# Mutations in a minibinder against a dynein motor domain

The target, from the ATP-binding motor region of a eukaryotic dynein heavy chain: MRRTNRLITKEAIYFYNHRKTRVDWMLDYQGMVVLAANQVWWTWEVEDVFKRMSQGEKQALKQYAKKMHKLIDDLVRRITQPLKKNDRRKINTVLIIDVHARDIVDTFVRDSITDAREFEWESQLRFYWVKEPDELFVRQCSAQFSYGYEYMGLNGRLVITPLTDRIYLTLTQVL

The starting design, a 64-residue minibinder: GMSEARRQHLIAKTRRYIAQIEQEIARAEAQDPDDEEDRALRRLRLFRLRNMLEFLRKKLARLQ

Predicted structure:
Amino acid sequence: MRRTNRLITKEAIYFYNHRKTRVDWMLDYQGMVVLAANQVWWTWEVEDVFKRMSQGEKQALKQYAKKMHKLIDDLVRRITQPLKKNDRRKINTVLIIDVHARDIVDTFVRDSITDAREFEWESQLRFYWVKEPDELFVRQCSAQFSYGYEYMGLNGRLVITPLTDRIYLTLTQVL
Amino acid sequence: GMSEARRQHLIAKTRRYIAQIEQEIARAEAQDPDDEEDRALRRLRLFRLRNMLEFLRKKLARLQ
Repeated sequence: MRRTNRLITKEAIYFYNHRKTRVDWMLDYQGMVVLAANQVWWTWEVEDVFKRMSQGEKQALKQYAKKMHKLIDDLVRRITQPLKKNDRRKINTVLIIDVHARDIVDTFVRDSITDAREFEWESQLRFYWVKEPDELFVRQCSAQFSYGYEYMGLNGRLVITPLTDRIYLTLTQVL
Repeated sequence: GMSEARRQHLIAKTRRYIAQIEQEIARAEAQDPDDEEDRALRRLRLFRLRNMLEFLRKKLARLQ
């Protein structure tokens, strides 16, 4: 039975790190589904960290940075093991995104960025699953973009390089 | 409440970001890519940079 890319992405968000390890979860889905769901969870986790810091958890940001370093270590260990060609490409792509996301969080630790309203967070591409209308949106500062499901895949033209606008063109609709 | 020292720090930081974003906009505007995908990417990048600049200019205005 076929499912739409939107419904598959919603499913992946729901099952993220649920009963399987994160790496095993990545192997169950197409690369663009994994990338989108991963970015939704990163957005929620960072905003949760800022909320917890506002409530007095002074170490929450440092603890989250350590968690991200460990998640990256897990991916590095997995890519040193046997993988199908497309699975290796998918995990390498997620690793690139995770390294960038980790570097952003490390910058927040270094520069004492602790509030979600600061430019350093507001300027990031932030991924939200919005229940009404039950869709994936990407926000940056005051702008909002619909997520472009039609570009999902692991082919060479859609494979993401570090921090390039090509990632964000692939993950958002043309303006 | 914000101290004057913190306020001046944020003003300086915001101005530095504005200068950086203005430079990136100028750099992107100077590009002339041949490929359709690269032209679309340039357009998206310019849109994002201009959105950042508007945000920063509003922030600077509130700090002053």

The site mixed oily and charged surfaces. The binder's first helix met target Phe119 and Glu120. Its second helix ran from target Arg166, past Leu125, Phe145 and Gln140, to Phe119. All structures and changes in binding described here were predicted, not measured.

## Leu10Lys and Phe47Ala

The first variant combined Leu10Lys with Phe47Ala, and predicted binding was about the same as for the starting design. Position 10, in the first helix, made no lasting contact with either side chain. Phe47, in the second, had rested against target Phe145, and alanine gave that up. The binder also shifted, losing contacts with target Leu169. The contacts do not explain why these losses cost so little. Neither mutation was kept.

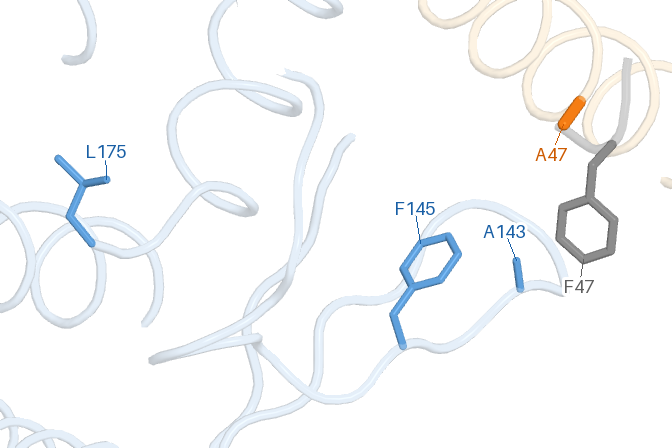
Phe47Ala beside target Ala143, Phe145 and Leu175, with the old side chain gray, the new one orange and target residues blue. Dashes in these pictures mark polar contacts in a single prediction; the text counts only contacts that most of the models share.

## Met52Leu and Leu56Val

Met52Leu with Leu56Val made predicted binding much weaker. In the second helix, Met52 had lain against target Phe119 and Ser123, and Leu56 against Phe119. The variant could not be placed reliably on the target. Both replacements are hydrophobic, which suggests that reach and shape mattered as well as oiliness at one or both positions.

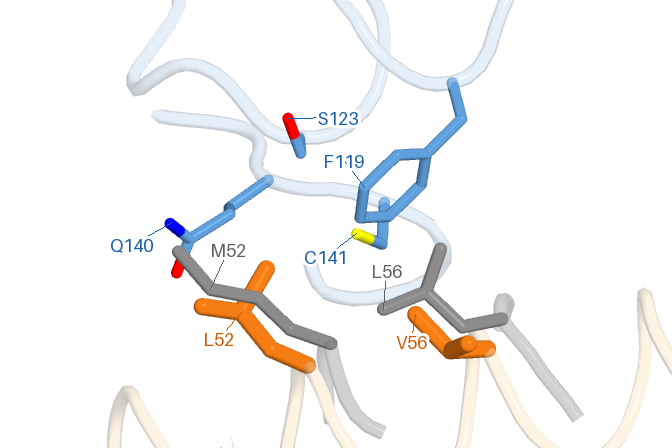
Met52Leu and Leu56Val, with target Phe119, Ser123, Gln140 and Cys141.

## Tyr17Val

On its own, Tyr17Val was predicted to impair binding severely. From the first helix, the tyrosine had touched target Phe119 and Glu120 and hydrogen-bonded to the latter. Valine has neither the ring nor the hydroxyl, probably the reason no convincing bound arrangement emerged.

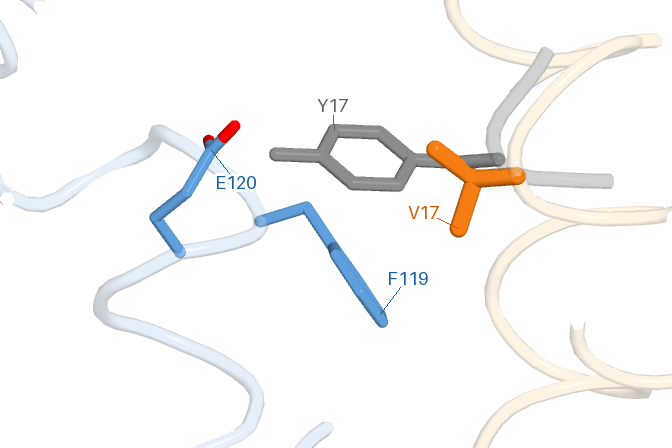
Tyr17Val, with target Phe119 and Glu120.

## Met52Trp and Leu56Ile

The pair Met52Trp and Leu56Ile came out far behind in the prediction. The original side chains both met target Phe119, whereas the variant's placement was uncertain. Tryptophan may have been too bulky, or isoleucine's branch near the backbone may have fitted poorly. The starting design remained the best so far.

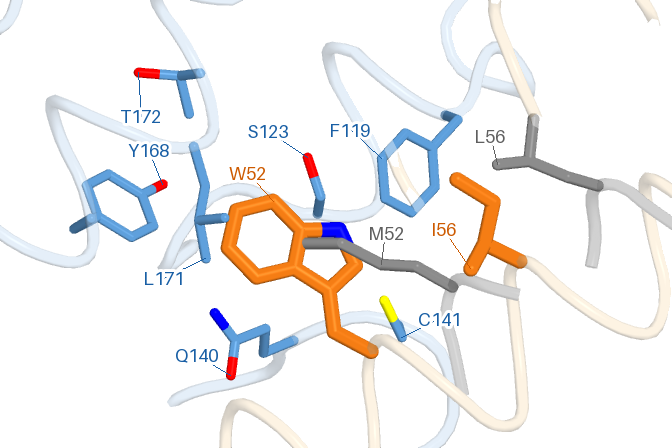
Met52Trp and Leu56Ile among target residues including Phe119, Ser123 and Gln140.

## Leu44Trp and Met52Thr

With Leu44Trp and Met52Thr, predicted affinity increased. Leu44, in the second helix, had touched target Tyr168, Leu169 and Leu175. Tryptophan kept Leu169 and traded the others for Leu125 and Phe145, a hydrophobic surface that plausibly suits a broad ring. Thr52 still met target Phe119, exchanged Ser123 for Cys141, and hydrogen-bonded to Gln140.

Some contacts disappeared elsewhere, including a salt bridge from binder Glu37 to target Arg157. Neither mutation can take sole credit, and both were carried forward.

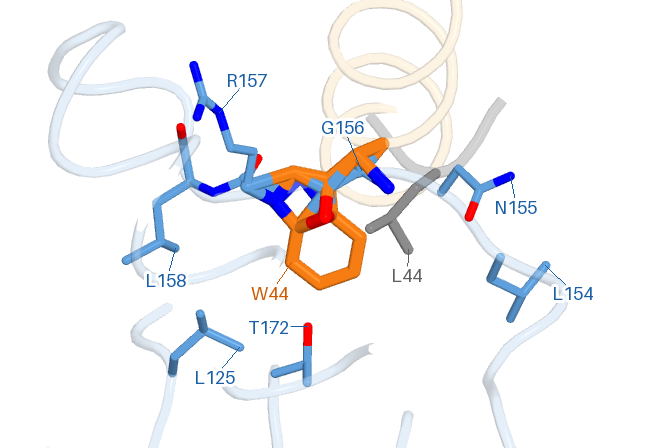
Leu44Trp among target residues including Leu125, Leu154 and Arg157.

## Glu24Lys and Thr52Met

The next variant added Glu24Lys and restored methionine through Thr52Met. Predicted binding was stronger. Position 24, in the first helix, had no stable contact before or after. Met52 gave up threonine's hydrogen bond and again lay against target Phe119 and Ser123. As the binder shifted, its Arg48 regained packing against target Gln140, while contacts with target Arg166 were lost.

Flexible methionine may fill this spot better, though the charge reversal at 24 could also have contributed. This became the best design so far.

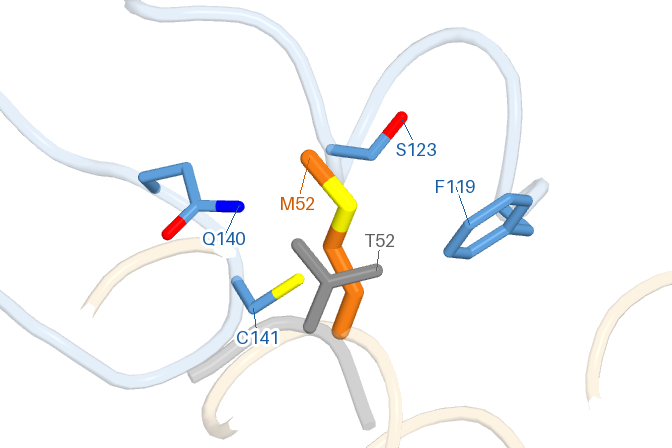
Thr52Met, with target Phe119, Ser123, Gln140 and Cys141.

## Trp44Arg and Met52Asp

Trp44Arg together with Met52Asp sharply decreased predicted affinity. Trp44 had covered target Leu125 and Phe145, and Met52 had met Phe119 and Ser123. No dependable complex was modelled for the variant. Burying charge against largely oily surfaces is costly, a likely explanation at either position.

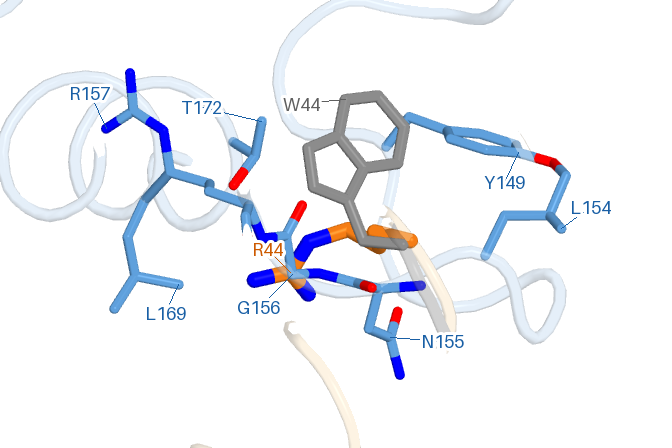
Trp44Arg overlaid on the earlier design's pose, with target residues including Leu154, Arg157 and Leu169.

## Asn51Ile

Asn51Ile left the design less likely to bind, by the model. This second-helix asparagine had hydrogen-bonded to Gln140, on a target strand. Isoleucine leaned on target Ala143 and Phe145 instead, and the repositioned binder gained a salt bridge from its Lys13 to target Glu118. Those additions apparently did not make up for the polar contact.

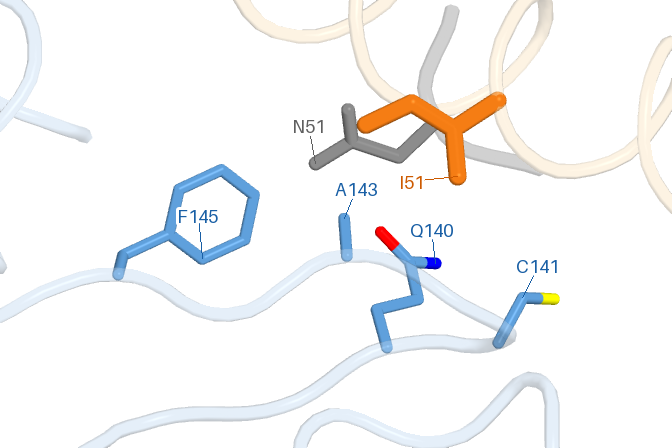
Asn51Ile, with target Gln140, Cys141, Ala143 and Phe145.

## Glu37Ile and Leu56Met

Combining Glu37Ile and Leu56Met was predicted to impair binding greatly. Glu37, in the second helix, had no persistent partner in the best design so far, while Leu56 touched target Phe119. The variant lacked a trustworthy placement. A poorer fit against Phe119 is plausible, but the lost negative charge may also have mattered.

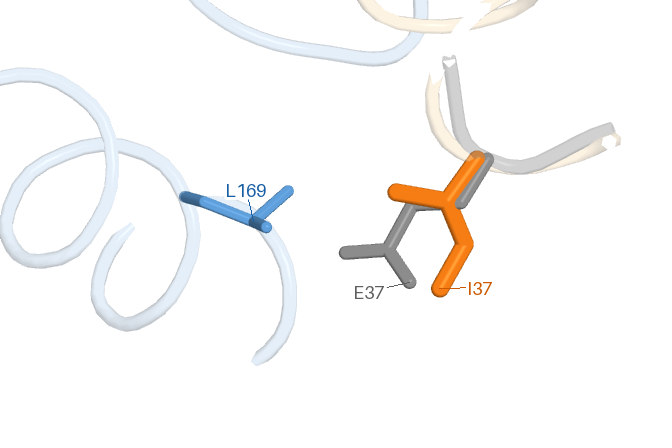
Glu37Ile overlaid on the earlier design's pose, with target Leu169.

## Arg45Phe and Asn51Tyr

The variant carrying Arg45Phe and Asn51Tyr fell far behind in the prediction. Arg45, in the second helix, had no regular target contact by this stage, but Asn51 supplied its hydrogen bond to target Gln140. Tyrosine may have been too large to reproduce that bond. With the variant's position unresolved, the cause remained uncertain.

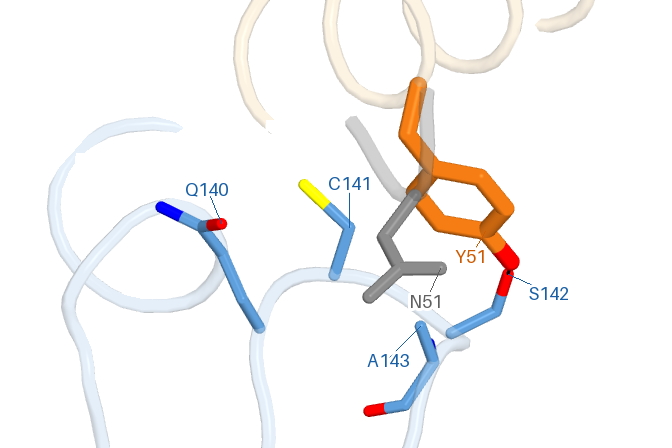
Asn51Tyr, with target Gln140, Cys141, Ser142 and Ala143.

## Leu56Ala

After Leu56Ala alone, predicted binding was much weaker. Alanine still touched target Phe119, but the binder moved and its Met52 lost both Phe119 and Ser123. New polar contacts, including salt bridges to target Glu118 and Asp165, did not compensate. Leucine's bulk seems to have kept the neighboring hydrophobic contacts seated.

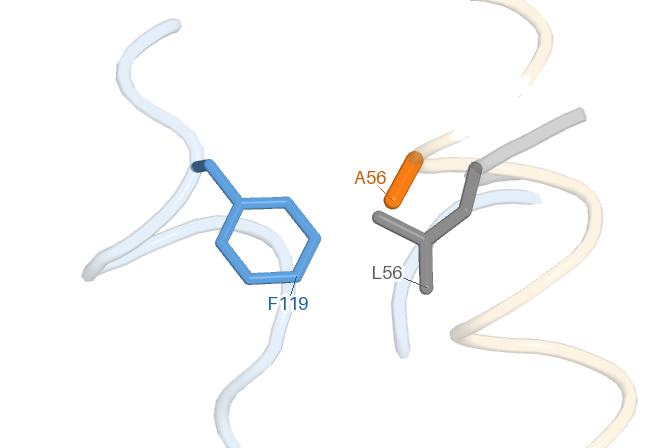
Leu56Ala, with target Phe119.

## Arg48Gln

Arg48Gln decreased predicted affinity. From the second helix, arginine had lain along target Gln140, with a backbone hydrogen bond between them. Glutamine also touched and hydrogen-bonded to Gln140, and reached target Val174. However, the binder shifted and its Met52 lost target Ser123. The longer, charged arginine may have supported a better overall fit, though the contacts alone do not settle this.

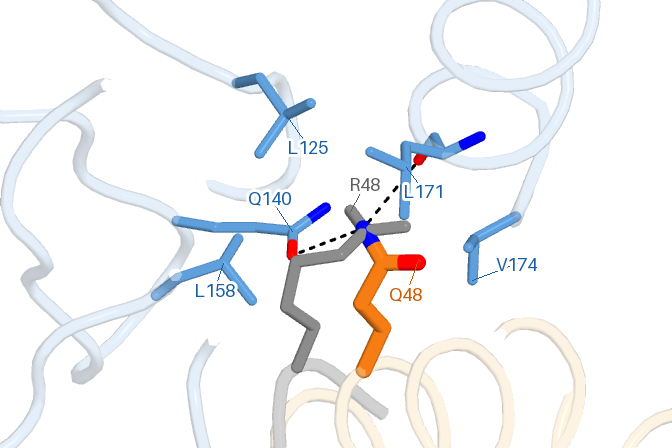
Arg48Gln among target residues including Leu125, Gln140 and Val174.

## Arg43Ser

With Arg43Ser, predicted binding was essentially unchanged. Although the binder moved, neither side chain at this second-helix position consistently engaged the target, which probably explains the tolerance. The mutation was not carried forward.

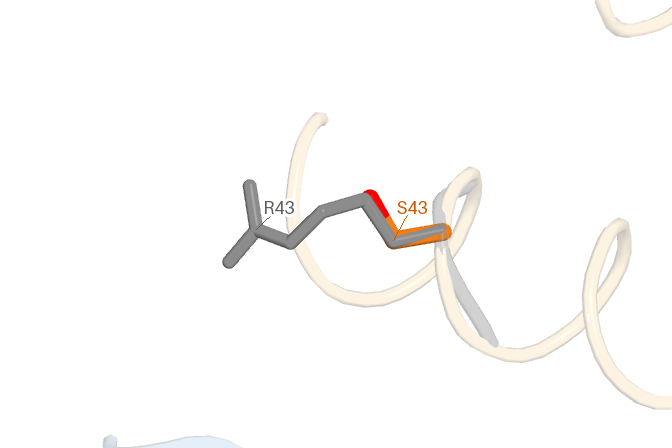
Arg43Ser, with the old binder overlaid on the new pose and no target residue near enough to draw.

## Lys13Asn and Trp44Tyr

Lys13Asn plus Trp44Tyr made the design far less likely to bind, by the model. Lys13, in the first helix, had formed a salt bridge with target Glu120, and Trp44 had covered Leu125 and Phe145. The variant found no well-defined position. Asparagine lacks the charge and tyrosine offers a smaller ring, so either or both could be responsible.

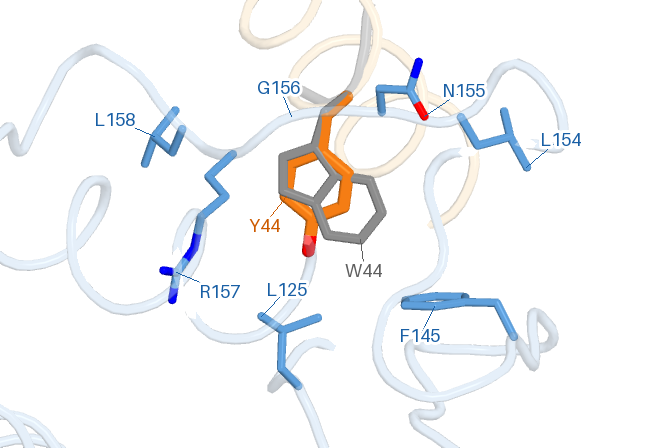
Trp44Tyr overlaid on the earlier design's pose, with target residues including Leu125, Phe145 and Leu154.

## Leu56Gly

Leu56Gly brought a large drop in predicted affinity. It removed the side chain that had met target Phe119, and the complex could no longer be modelled with confidence. This fits the need for bulk suggested by alanine, and glycine may also have loosened the helix.

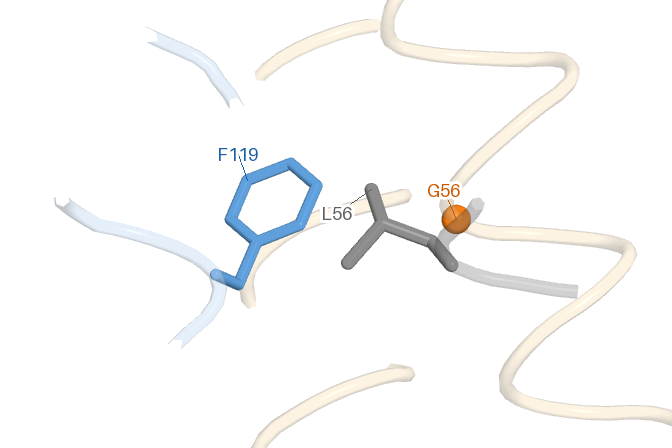
Leu56Gly, with target Phe119.

## Lys59Glu

Lys59Glu was predicted to improve binding, and it was kept. Neither residue at this second-helix position held a lasting target contact. The binder shifted, however, and its Glu37 regained a salt bridge with target Arg166. The charge reversal may have acted indirectly, through longer-range electrostatics or the helix itself.

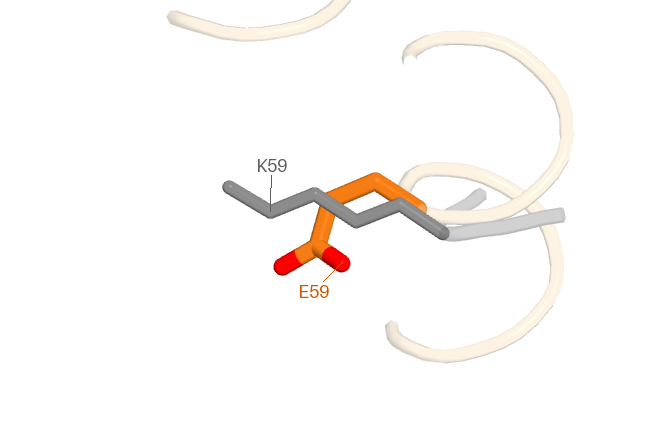
Lys59Glu, with no target residue near enough to draw.

## The final design

The best design overall carried Glu24Lys, Leu44Trp and Lys59Glu. It came out far ahead of the starting design in the prediction, with a confidently modelled interface.

Its sequence: GMSEARRQHLIAKTRRYIAQIEQKIARAEAQDPDDEEDRALRRWRLFRLRNMLEFLRKELARLQ

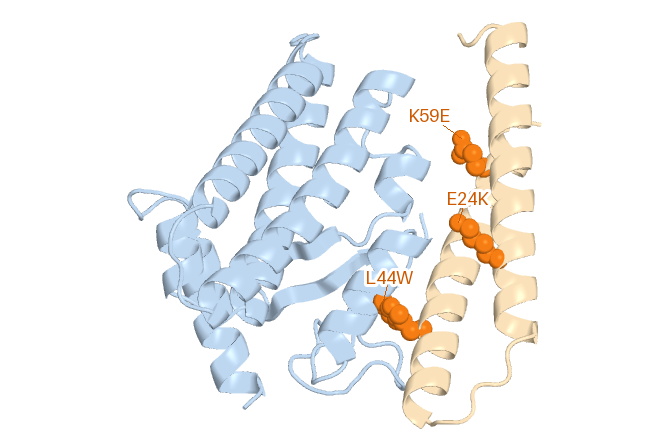
The whole final complex, with the target pale blue, the binder pale orange and side chains that differ from the start as orange spheres.

## What this target wants from a binder

The predictions favored a closely fitted hydrophobic cluster around target Phe119, built from binder Tyr17, Met52, Phe55 and Leu56. Single mutations gave the clearest support for tyrosine at 17 and leucine at 56. Support for flexible methionine at 52 came only from paired mutations, and Phe55 was never varied.

At target Leu125 and Phe145, the favored designs placed a large aromatic side chain, Trp44, although its effect was never isolated. Nearby binder Phe47 appeared more dispensable. Among the polar positions, the predictions preferred Arg48 and Asn51 against target Gln140. The final design also matched charges, pairing its Lys13 with target Glu120, and its Glu37 and Asp38 with target Arg166. Glutamate was favored over lysine at 59, even without direct contact.

The predictions argued against shrinking 17 or 56, trading the hydrogen bond at 51 for oily contact, shortening 48 to glutamine, or putting charges at 44 and 52 together. Even conservative swaps at 56 appeared only in variants with much weaker predicted binding, and extra salt bridges did not offset disturbed packing around target Phe119.